User: The target is a MarR family transcriptional regulator from Polynucleobacter, possibly a single domain of it.

Target sequence: MKTLISLNATGFEYFLFMESKDAVHKKYDISERECFILRVISQSYIRNQKMRVSDVLALKDFASPATLHGIVKSLIKKGNLSVLLDAVDGRVKYLEPTPLTLKMYKEMTKNFMKIGRGN

Starting minibinder: GPTEEELFAAAGPEFPAAEFVRANLPDDPEARRRVLERLAELLEARRRLDALLREFEGIPYGELSPEQQERLDRAFDAFVDALRALKDEFRAAQ

In silico complex, binder last:
């Protein structure tokens, strides 16, 4: 006999949110690894806690510094991150999400709200 | 149209939403028909979106022409609408 797995409608919505999120990432050409790094930087930005390039490269549980540097360079090239020099110490480089990245997150939020709306 | 089995096969292994629909299909024949119809519409919307994503592979959204952006946006909106429609139909069948 086949075992049936059951979730209520609210649990089902989570997986539909995930499908829409994955589609947005494909639309913006954002890989899984890029998505994680971009989210870490963007969450810090929202909390008014700018991340330095060195802070990102220290995420050793996620990937090697060389791999992390490659991810950061890719996101800058794609226009998702910008680099800002510290006003006092020009050797310190900060990373910020760009308007393109913020637009992507706004689109995700819009889609979640649309999917979540009830009849 | 496709059989129930063909529909779920077309969804493939990387579409967990279809697996949940399969596991929770309503017993009522009319509700079952409507849920499967919404799933078919969703899979068609996904197919159309994926085709455009392949056509524009390697081109960031911001570098697409306004016409290409509009085509992609319409396909994407249709996909999101289909996700909502499936959720609404599934909820109505509870």
């Amino acid at each position: 006999m086949k075992t049936l797995i059951s979730l209520n409608a609210t649990g089902f919505e989570y997986f539909l949110f995930m499908e829409s999120k994955d589609a947005v990432h494909k639309k913006y050409d954002i890989s899984e690894r890029e998505c994680f790094i971009l989210r870490v930087i963007s969450q810090s930005y929202i909390r008014n806690q700018k991340m330095r390039v060195s802070d990102v490269l220290a995420l050793k549980d996620f990937a090697s510094p060389a791999t992390l540097h490659g991810i950061v360079k890719s996101l800058i090239k794609k226009g998702n991150l910008s680099v800002l020099l510290d006003a006092v110490d020009g050797r310190v480089k900060y990373l910020e999400p760009t308007p393109l990245t913020l637009k992507m997150y706004k689109e995700m939020t819009k889609n979640f709200m649309k999917i979540g709306r009830g009849n | 149209g496709p059989t129930e089995e063909e529909l779920f096969a077309a969804a493939g292994p990387e579409f967990p939403a279809a697996e949940f629909v399969r596991a929770n299909l309503p017993d009522d024949p009319e509700a079952r028909r409507r849920v499967l119809e919404r799933l078919a519409e969703l899979l068609e919307a996904r197919r159309r979106l994926d085709a455009l994503l392949r056509e524009f592979e390697g081109i960031p959204y911001g570098e697409l022409s306004p016409e290409q952006q509009e085509r992609l946006d319409r396909a994407f909106d249709a996909f999101v609408d289909a996700l909502r429609a499936l959720k609404d139909e599934f909820r109505a069948a509870q």

What is the site like?

Expert: It is mostly helical, with the target's hydrophobic Phe12, Phe15, Leu16 and Ile115 among acidic Glu13 and Glu19 and basic Lys26, Lys27 and Lys114. The binder meets it mainly through helix 4. All structures and binding changes here are computed, not measured. Each candidate is built on the best design so far and compared with it.

User: What happens when the binder's phenylalanine 20 goes to tyrosine, leucine 86 to isoleucine and phenylalanine 90 to leucine?

Expert: Predicted binding is reduced. All three original side chains rest against the target's Phe12, and Phe20 also reaches its Phe15. The candidate cannot be placed reliably, but adding a hydroxyl and reshaping two other side chains may spoil this hydrophobic cluster.

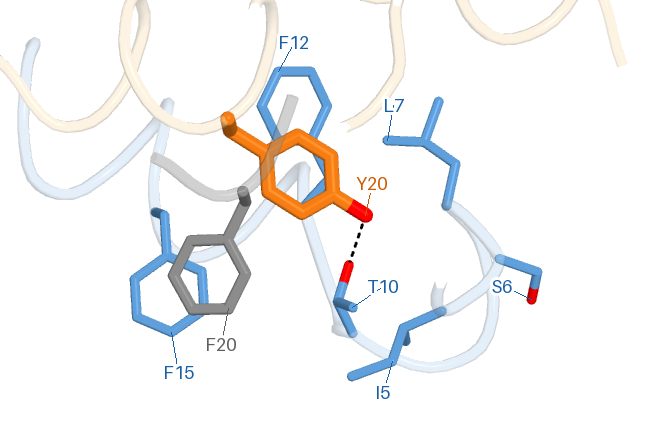
Phenylalanine 20 to tyrosine near the target's Phe12 and Phe15, with the old side chain gray, the new one orange and target residues blue. The close-ups each come from a single predicted structure, whose polar contacts are dashed; the text counts only contacts that most of the models share.

User: What about valine 21 to glutamate, valine 80 to arginine and arginine 91 to tyrosine?

Expert: Predicted binding is weaker. Originally, Val21 touches the target's Phe12, Val80 sits against its Asn111, Lys114 and Ile115, and Arg91 forms a salt bridge with its Glu13. The new arrangement is uncertain, though tyrosine cannot keep that bridge and both new charges replace nonpolar contacts.

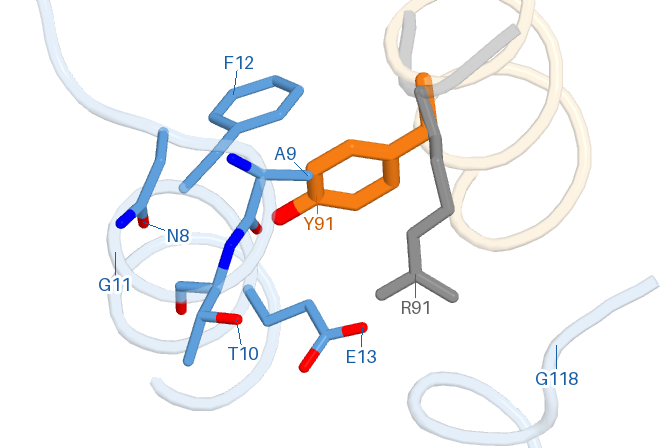
Arginine 91 to tyrosine, laid onto the earlier design's pose near the target's Phe12 and Glu13.

User: And tyrosine 61 to isoleucine, valine 80 to tryptophan and arginine 91 to histidine?

Expert: These are predicted to weaken binding greatly. The binder gives up the loop ring lying against the target's Lys27 and the arginine paired with its Glu13. Tryptophan might also crowd the target's Ile115, but no dependable structure emerges to show it.

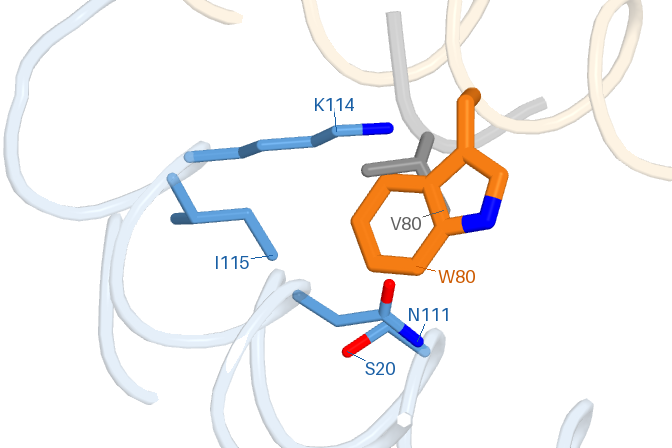
Valine 80 to tryptophan near the target's Asn111, Lys114 and Ile115.

User: How do aspartate 81 to arginine and leucine 86 to glutamine fare?

Expert: Predicted binding is reduced, and the binder's position is unclear. Asp81 pairs with the target's Lys114, which arginine would probably repel. Glutamine puts a polar amide where Leu86 covers the target's Phe12. Either could be responsible.

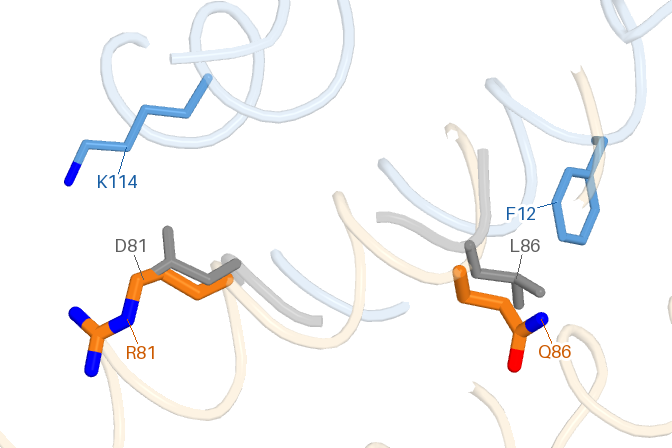
Leucine 86 to glutamine and aspartate 81 to arginine, with the target's Phe12 and Lys114.

User: Suppose lysine 87 goes to leucine and phenylalanine 90 to leucine.

Expert: Predicted binding is much weaker. Lys87 lies along the target's Leu16 and hydrogen-bonds to the backbone of its Ile115 and Arg117, which a leucine side chain cannot do. The target's Phe12 also loses an aromatic partner. These are plausible causes, though the modelled complex is unreliable.

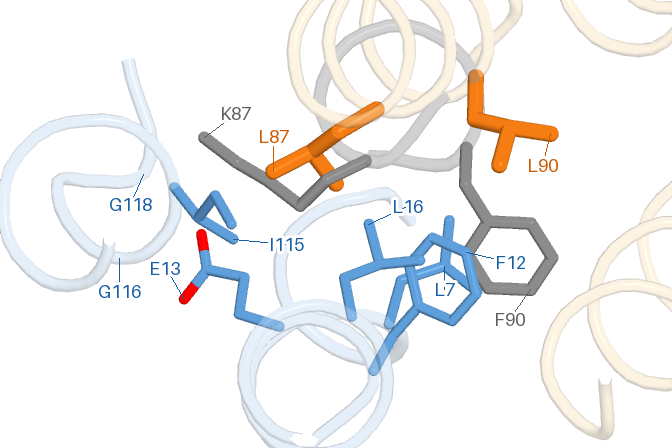
Lysine 87 to leucine and phenylalanine 90 to leucine near the target's Phe12, Leu16 and Ile115.

User: What of asparagine 24 to aspartate with phenylalanine 90 to glutamate?

Expert: The pair is predicted to weaken binding, and yields no trustworthy placement. The binder's Asn24, in a loop, has no lasting target contact to lose. Suspicion falls more on Glu90, since a carboxylate is a poor substitute for a ring against the target's Phe12.

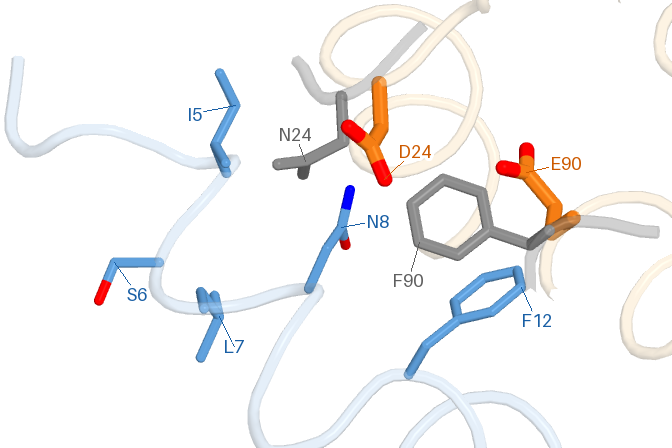
Asparagine 24 to aspartate and phenylalanine 90 to glutamate near the target's Leu7 and Phe12.

User: What do alanine 17 to proline and glutamate 63 to glutamine do?

Expert: Predicted binding is improved, making this the best design so far. Ala17 only grazes the target, whereas Pro17 settles against its Leu16 and Glu19. Proline offers more nonpolar surface and may steady the start of helix 2. In a loop, Gln63 hydrogen-bonds to the backbone of the target's Lys77, where glutamate had no stable contact. The binder's Val21 meanwhile slips away from the target's Phe12. Both substitutions carry forward and share the credit.

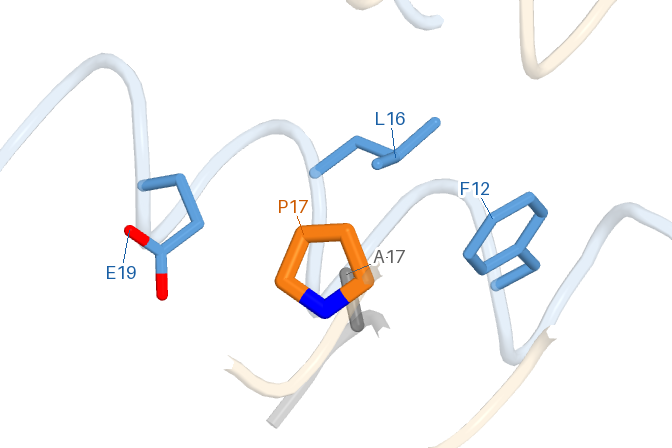
Alanine 17 to proline beside the target's Phe12, Leu16 and Glu19.

User: From there, what about phenylalanine 20 to serine and arginine 91 to glutamine?

Expert: Predicted binding is sharply reduced. Phe20 spans the target's Leu7 and Phe12 in this design, while little Ser20 reaches only Phe12. Neutral Gln91 merely brushes the target's Ala9 and Glu13, without the salt bridge. Both losses probably matter.

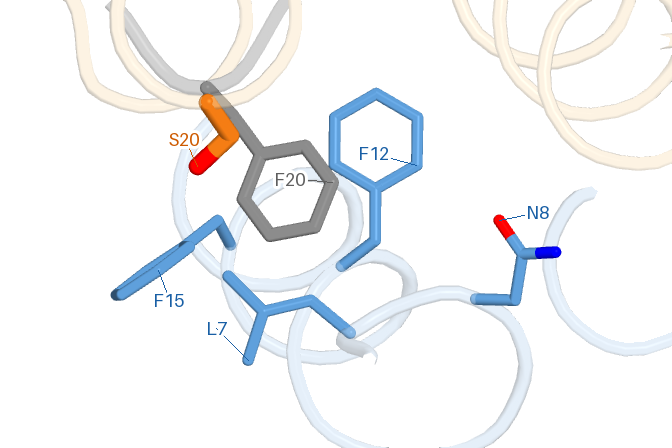
Phenylalanine 20 to serine near the target's Leu7, Phe12 and Phe15.

User: And proline 17 to valine, glutamine 63 to serine and leucine 83 to tyrosine?

Expert: Predicted binding is far weaker, with no clear docking arrangement. Both recently gained residues are replaced. Leu83 is also nestled among the target's Leu16, Glu19, Ser20 and Ile115, where a tyrosine ring may not fit.

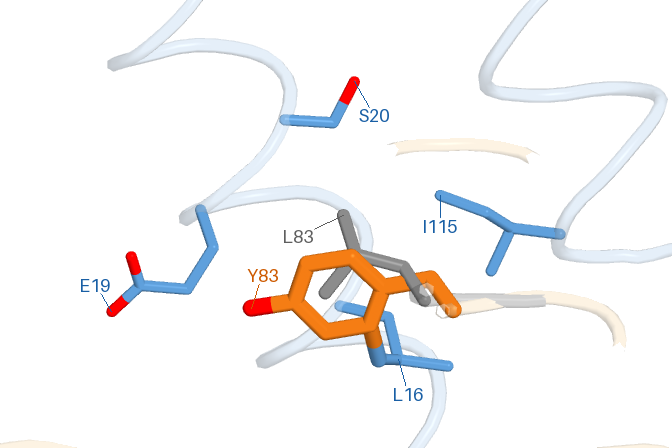
Leucine 83 to tyrosine among the target's Leu16, Glu19, Ser20 and Ile115.

User: How about aspartate 73 to arginine with phenylalanine 76 to serine?

Expert: Together they are predicted to weaken binding severely. Asp73 forms a salt bridge with the target's Lys27, so arginine would bring like charges together. Serine removes a ring touching the target's Ala23, Val24, Lys27, Glu107 and Asn111. The new contacts are uncertain, and this candidate cannot separate the effects.

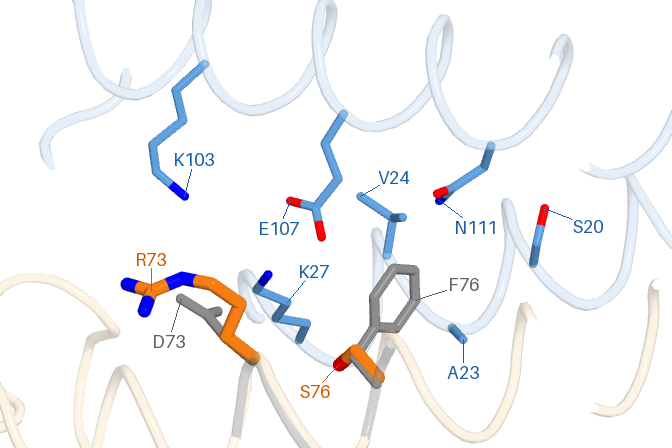
Phenylalanine 76 to serine and aspartate 73 to arginine, laid onto the earlier design's pose near the target's Ala23, Val24 and Lys27.

User: What follows from tyrosine 61 to aspartate and arginine 91 to glutamine?

Expert: Predicted binding is greatly reduced. Tyr61 lies against the target's Lys27, Tyr28 and Leu100, but short, charged Asp61 scarcely reaches Leu100. The neighbouring Pro60 also leaves the target's Lys78, suggesting the loop loses its hold. Gln91 touches the target's Ala9 but gives up the Glu13 salt bridge.

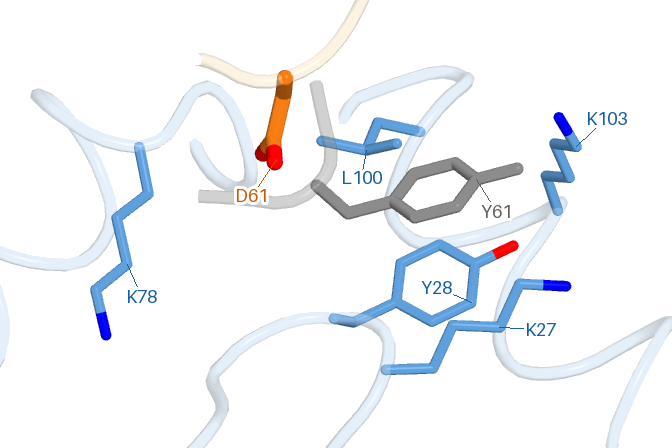
Tyrosine 61 to aspartate near the target's Lys27, Tyr28 and Leu100.

User: And leucine 53 to phenylalanine with lysine 87 to asparagine?

Expert: Predicted binding is stronger, so both enter the best design so far. On helix 3, Leu53 touches only the target's Lys26, while the broader Phe53 also covers its Ala23 and Lys27. Asn87 keeps the contact with the target's Leu16 and the hydrogen bond to its Ile115 backbone, trading the bond to Arg117 for one to Glu13. The binder's Arg91 also gains a hydrogen bond to the target's Gly116 backbone. Either substitution could account for the gain.

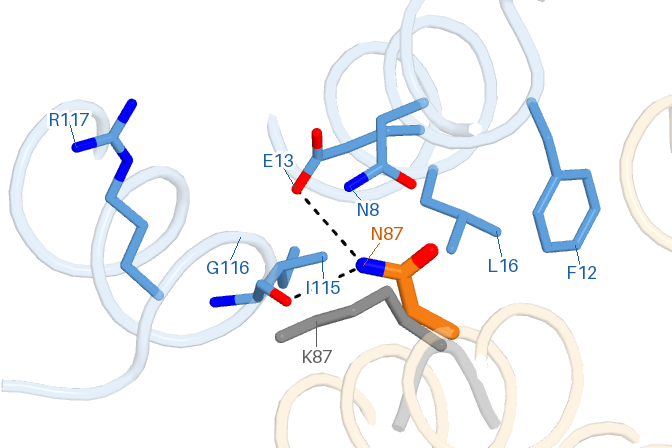
Lysine 87 to asparagine near the target's Glu13, Leu16, Ile115 and Arg117.

User: What if that asparagine 87 goes to glutamine, and phenylalanine 90 to threonine?

Expert: Predicted binding is much weaker. The longer Gln87 still bonds to the target's Ile115 backbone but no longer hydrogen-bonds to its Glu13. Thr90 touches the target's Leu7 and Phe12, though with less nonpolar surface than a ring. A new salt bridge from the binder's Asp77 to the target's Lys110 apparently cannot compensate.

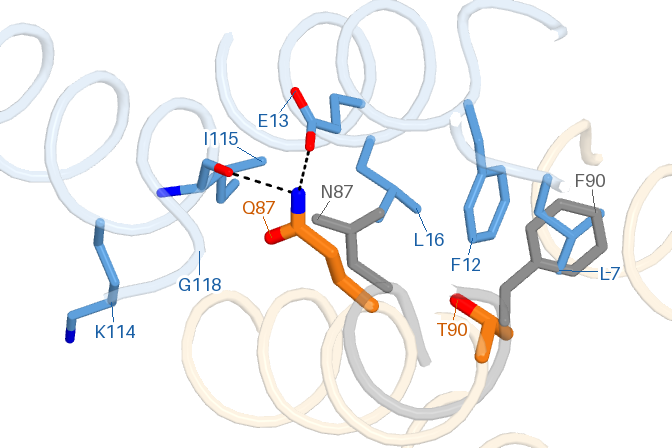
Asparagine 87 to glutamine and phenylalanine 90 to threonine near the target's Phe12, Glu13 and Ile115.

User: What about glutamine 63 to isoleucine and leucine 83 to phenylalanine?

Expert: These are predicted to weaken binding substantially, leaving the binder's placement in doubt. Gln63 only skims the target's Lys77 and Lys78 at this stage, so crowding at the enclosed position 83 seems the likelier cause. That fits the tyrosine candidate, although neither ring is tested alone.

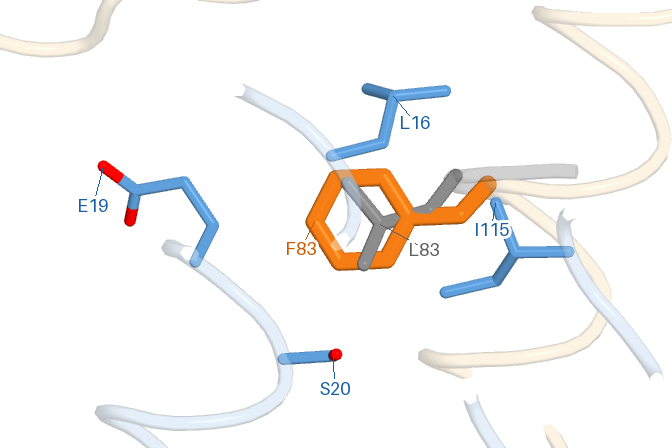
Leucine 83 to phenylalanine among the target's Leu16, Glu19, Ser20 and Ile115.

User: How do proline 16 to alanine, valine 21 to leucine and phenylalanine 76 to serine do?

Expert: Predicted binding is improved, and all three join the best design so far. The longer Leu21 makes firm contact with the target's Phe12, which valine hardly reaches, and the binder's Phe20 picks up the target's Asn8. Ala16 touches the target's Phe15, as proline did. Ser76 gives up the target's Ala23 and Val24, so the ring seems dispensable here. That points toward the charge reversal at 73 in the earlier Ser76 candidate, though the surrounding design differs.

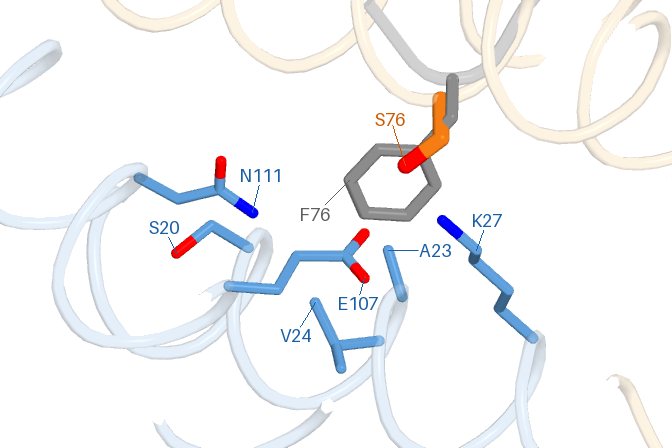
Phenylalanine 76 to serine near the target's Ala23, Val24, Lys27 and Glu107.

User: And proline 13 to glutamate with leucine 86 to tyrosine?

Expert: Predicted binding is reduced. Binder position 13 makes no lasting target contact either way. Tyr86 keeps the target's Phe12 and adds its Leu16, while the binder's Phe20 loses the target's Asn8. The contacts do not clearly explain the decline.

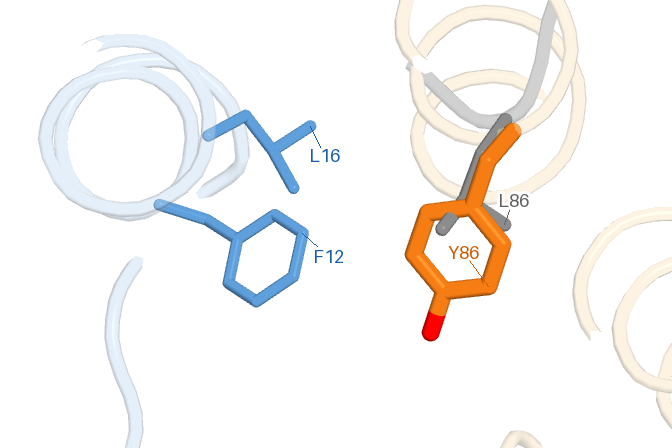
Leucine 86 to tyrosine beside the target's Phe12 and Leu16.

User: What about proline 13 to phenylalanine, phenylalanine 90 to leucine and arginine 91 to valine?

Expert: Predicted binding is weaker. The binder's Phe13 finds no partner, and Leu90 keeps the target's Phe12 while adding its Leu7. Val91 loses arginine's hold on the target's Glu13 and Asn119. That missing salt bridge is a likely cost, though contacts also shift along helix 2.

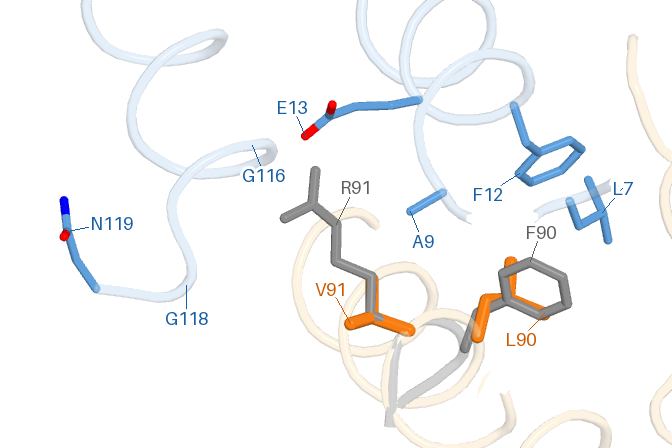
Arginine 91 to valine and phenylalanine 90 to leucine near the target's Phe12, Glu13 and Asn119.

User: And glutamate 19 to methionine with aspartate 77 to glutamate?

Expert: Predicted binding is essentially unchanged, so neither is kept. The binder's Glu19 just grazes the target's Leu4, and methionine makes no steady contact. Glu77 reaches the target's Lys114 for a new salt bridge, perhaps adding little because the binder's Asp81 already pairs with that lysine.

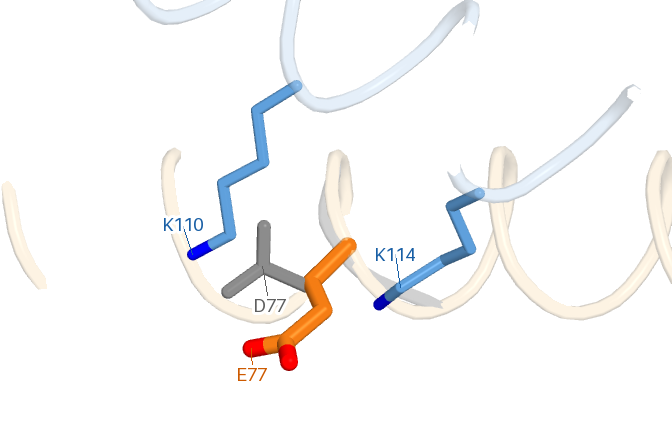
Aspartate 77 to glutamate near the target's Lys110 and Lys114.

User: What of phenylalanine 15 to histidine, valine 80 to isoleucine and asparagine 87 to phenylalanine?

Expert: The set is predicted to weaken binding. His15 hydrogen-bonds to the target's Glu19, replacing a packing contact, and Ile80 extends to its Ser20 and Lys114. But Phe87 leans on the target's Ala9, Glu13 and Leu16 without asparagine's hydrogen bonds, and the binder's Arg91 loses its salt bridge. Those polar losses may outweigh the additions.

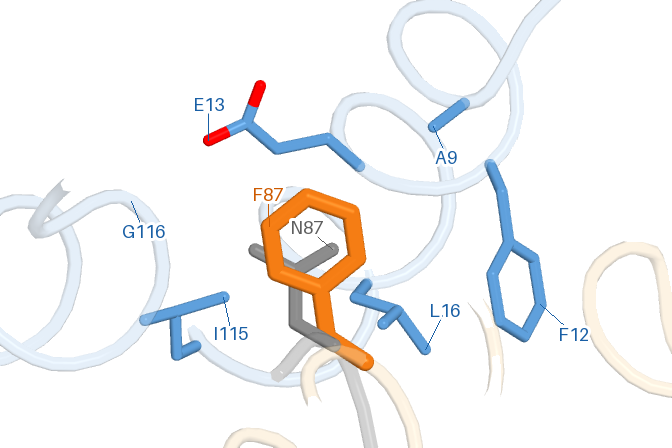
Asparagine 87 to phenylalanine near the target's Glu13, Leu16 and Ile115.

User: Which design comes out best overall?

Expert: The one carrying Ala16, Pro17, Leu21, Phe53, Gln63, Ser76 and Asn87. Its predicted binding is far stronger than the starting design's, and its interface is modelled with confidence.

Final sequence: GPTEEELFAAAGPEFAPAEFLRANLPDDPEARRRVLERLAELLEARRRLDALFREFEGIPYGQLSPEQQERLDRASDAFVDALRALNDEFRAAQ

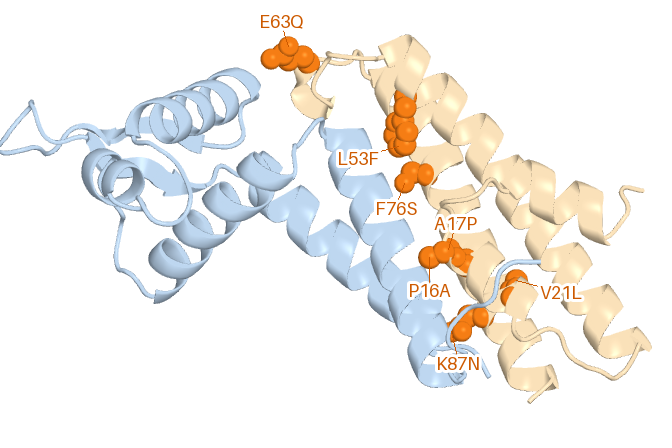
The whole final complex, with the target pale blue, the binder pale orange and side chains that differ from the start as orange spheres.

User: So what does this target want from a binder?

Expert: The substitutions come in groups, so each preference is an inference. The predictions favor a hydrophobic cluster around the target's Phe12, made from the binder's Phe20, Leu21, Leu86 and Phe90. Beside the target's Leu16, they favor proline at 17 and leucine at 83, with compact Val80 against its Ile115. Aromatic rings at 53 and 61 suit the area around the target's Lys27, while position 76 can be small.

For polar contacts, they favor the binder's Asp73, Asp81 and Arg91 opposite the target's Lys27, Lys114 and Glu13, respectively. Asparagine suits position 87, bonding to both the target's Glu13 and its Ile115 backbone, and Gln63 can reach its Lys77 backbone.

They disfavor reversing or removing those charges, placing small or polar side chains in the Phe12 cluster, putting rings at 83, and making 87 nonpolar. Extra contacts alone do not ensure stronger predicted binding.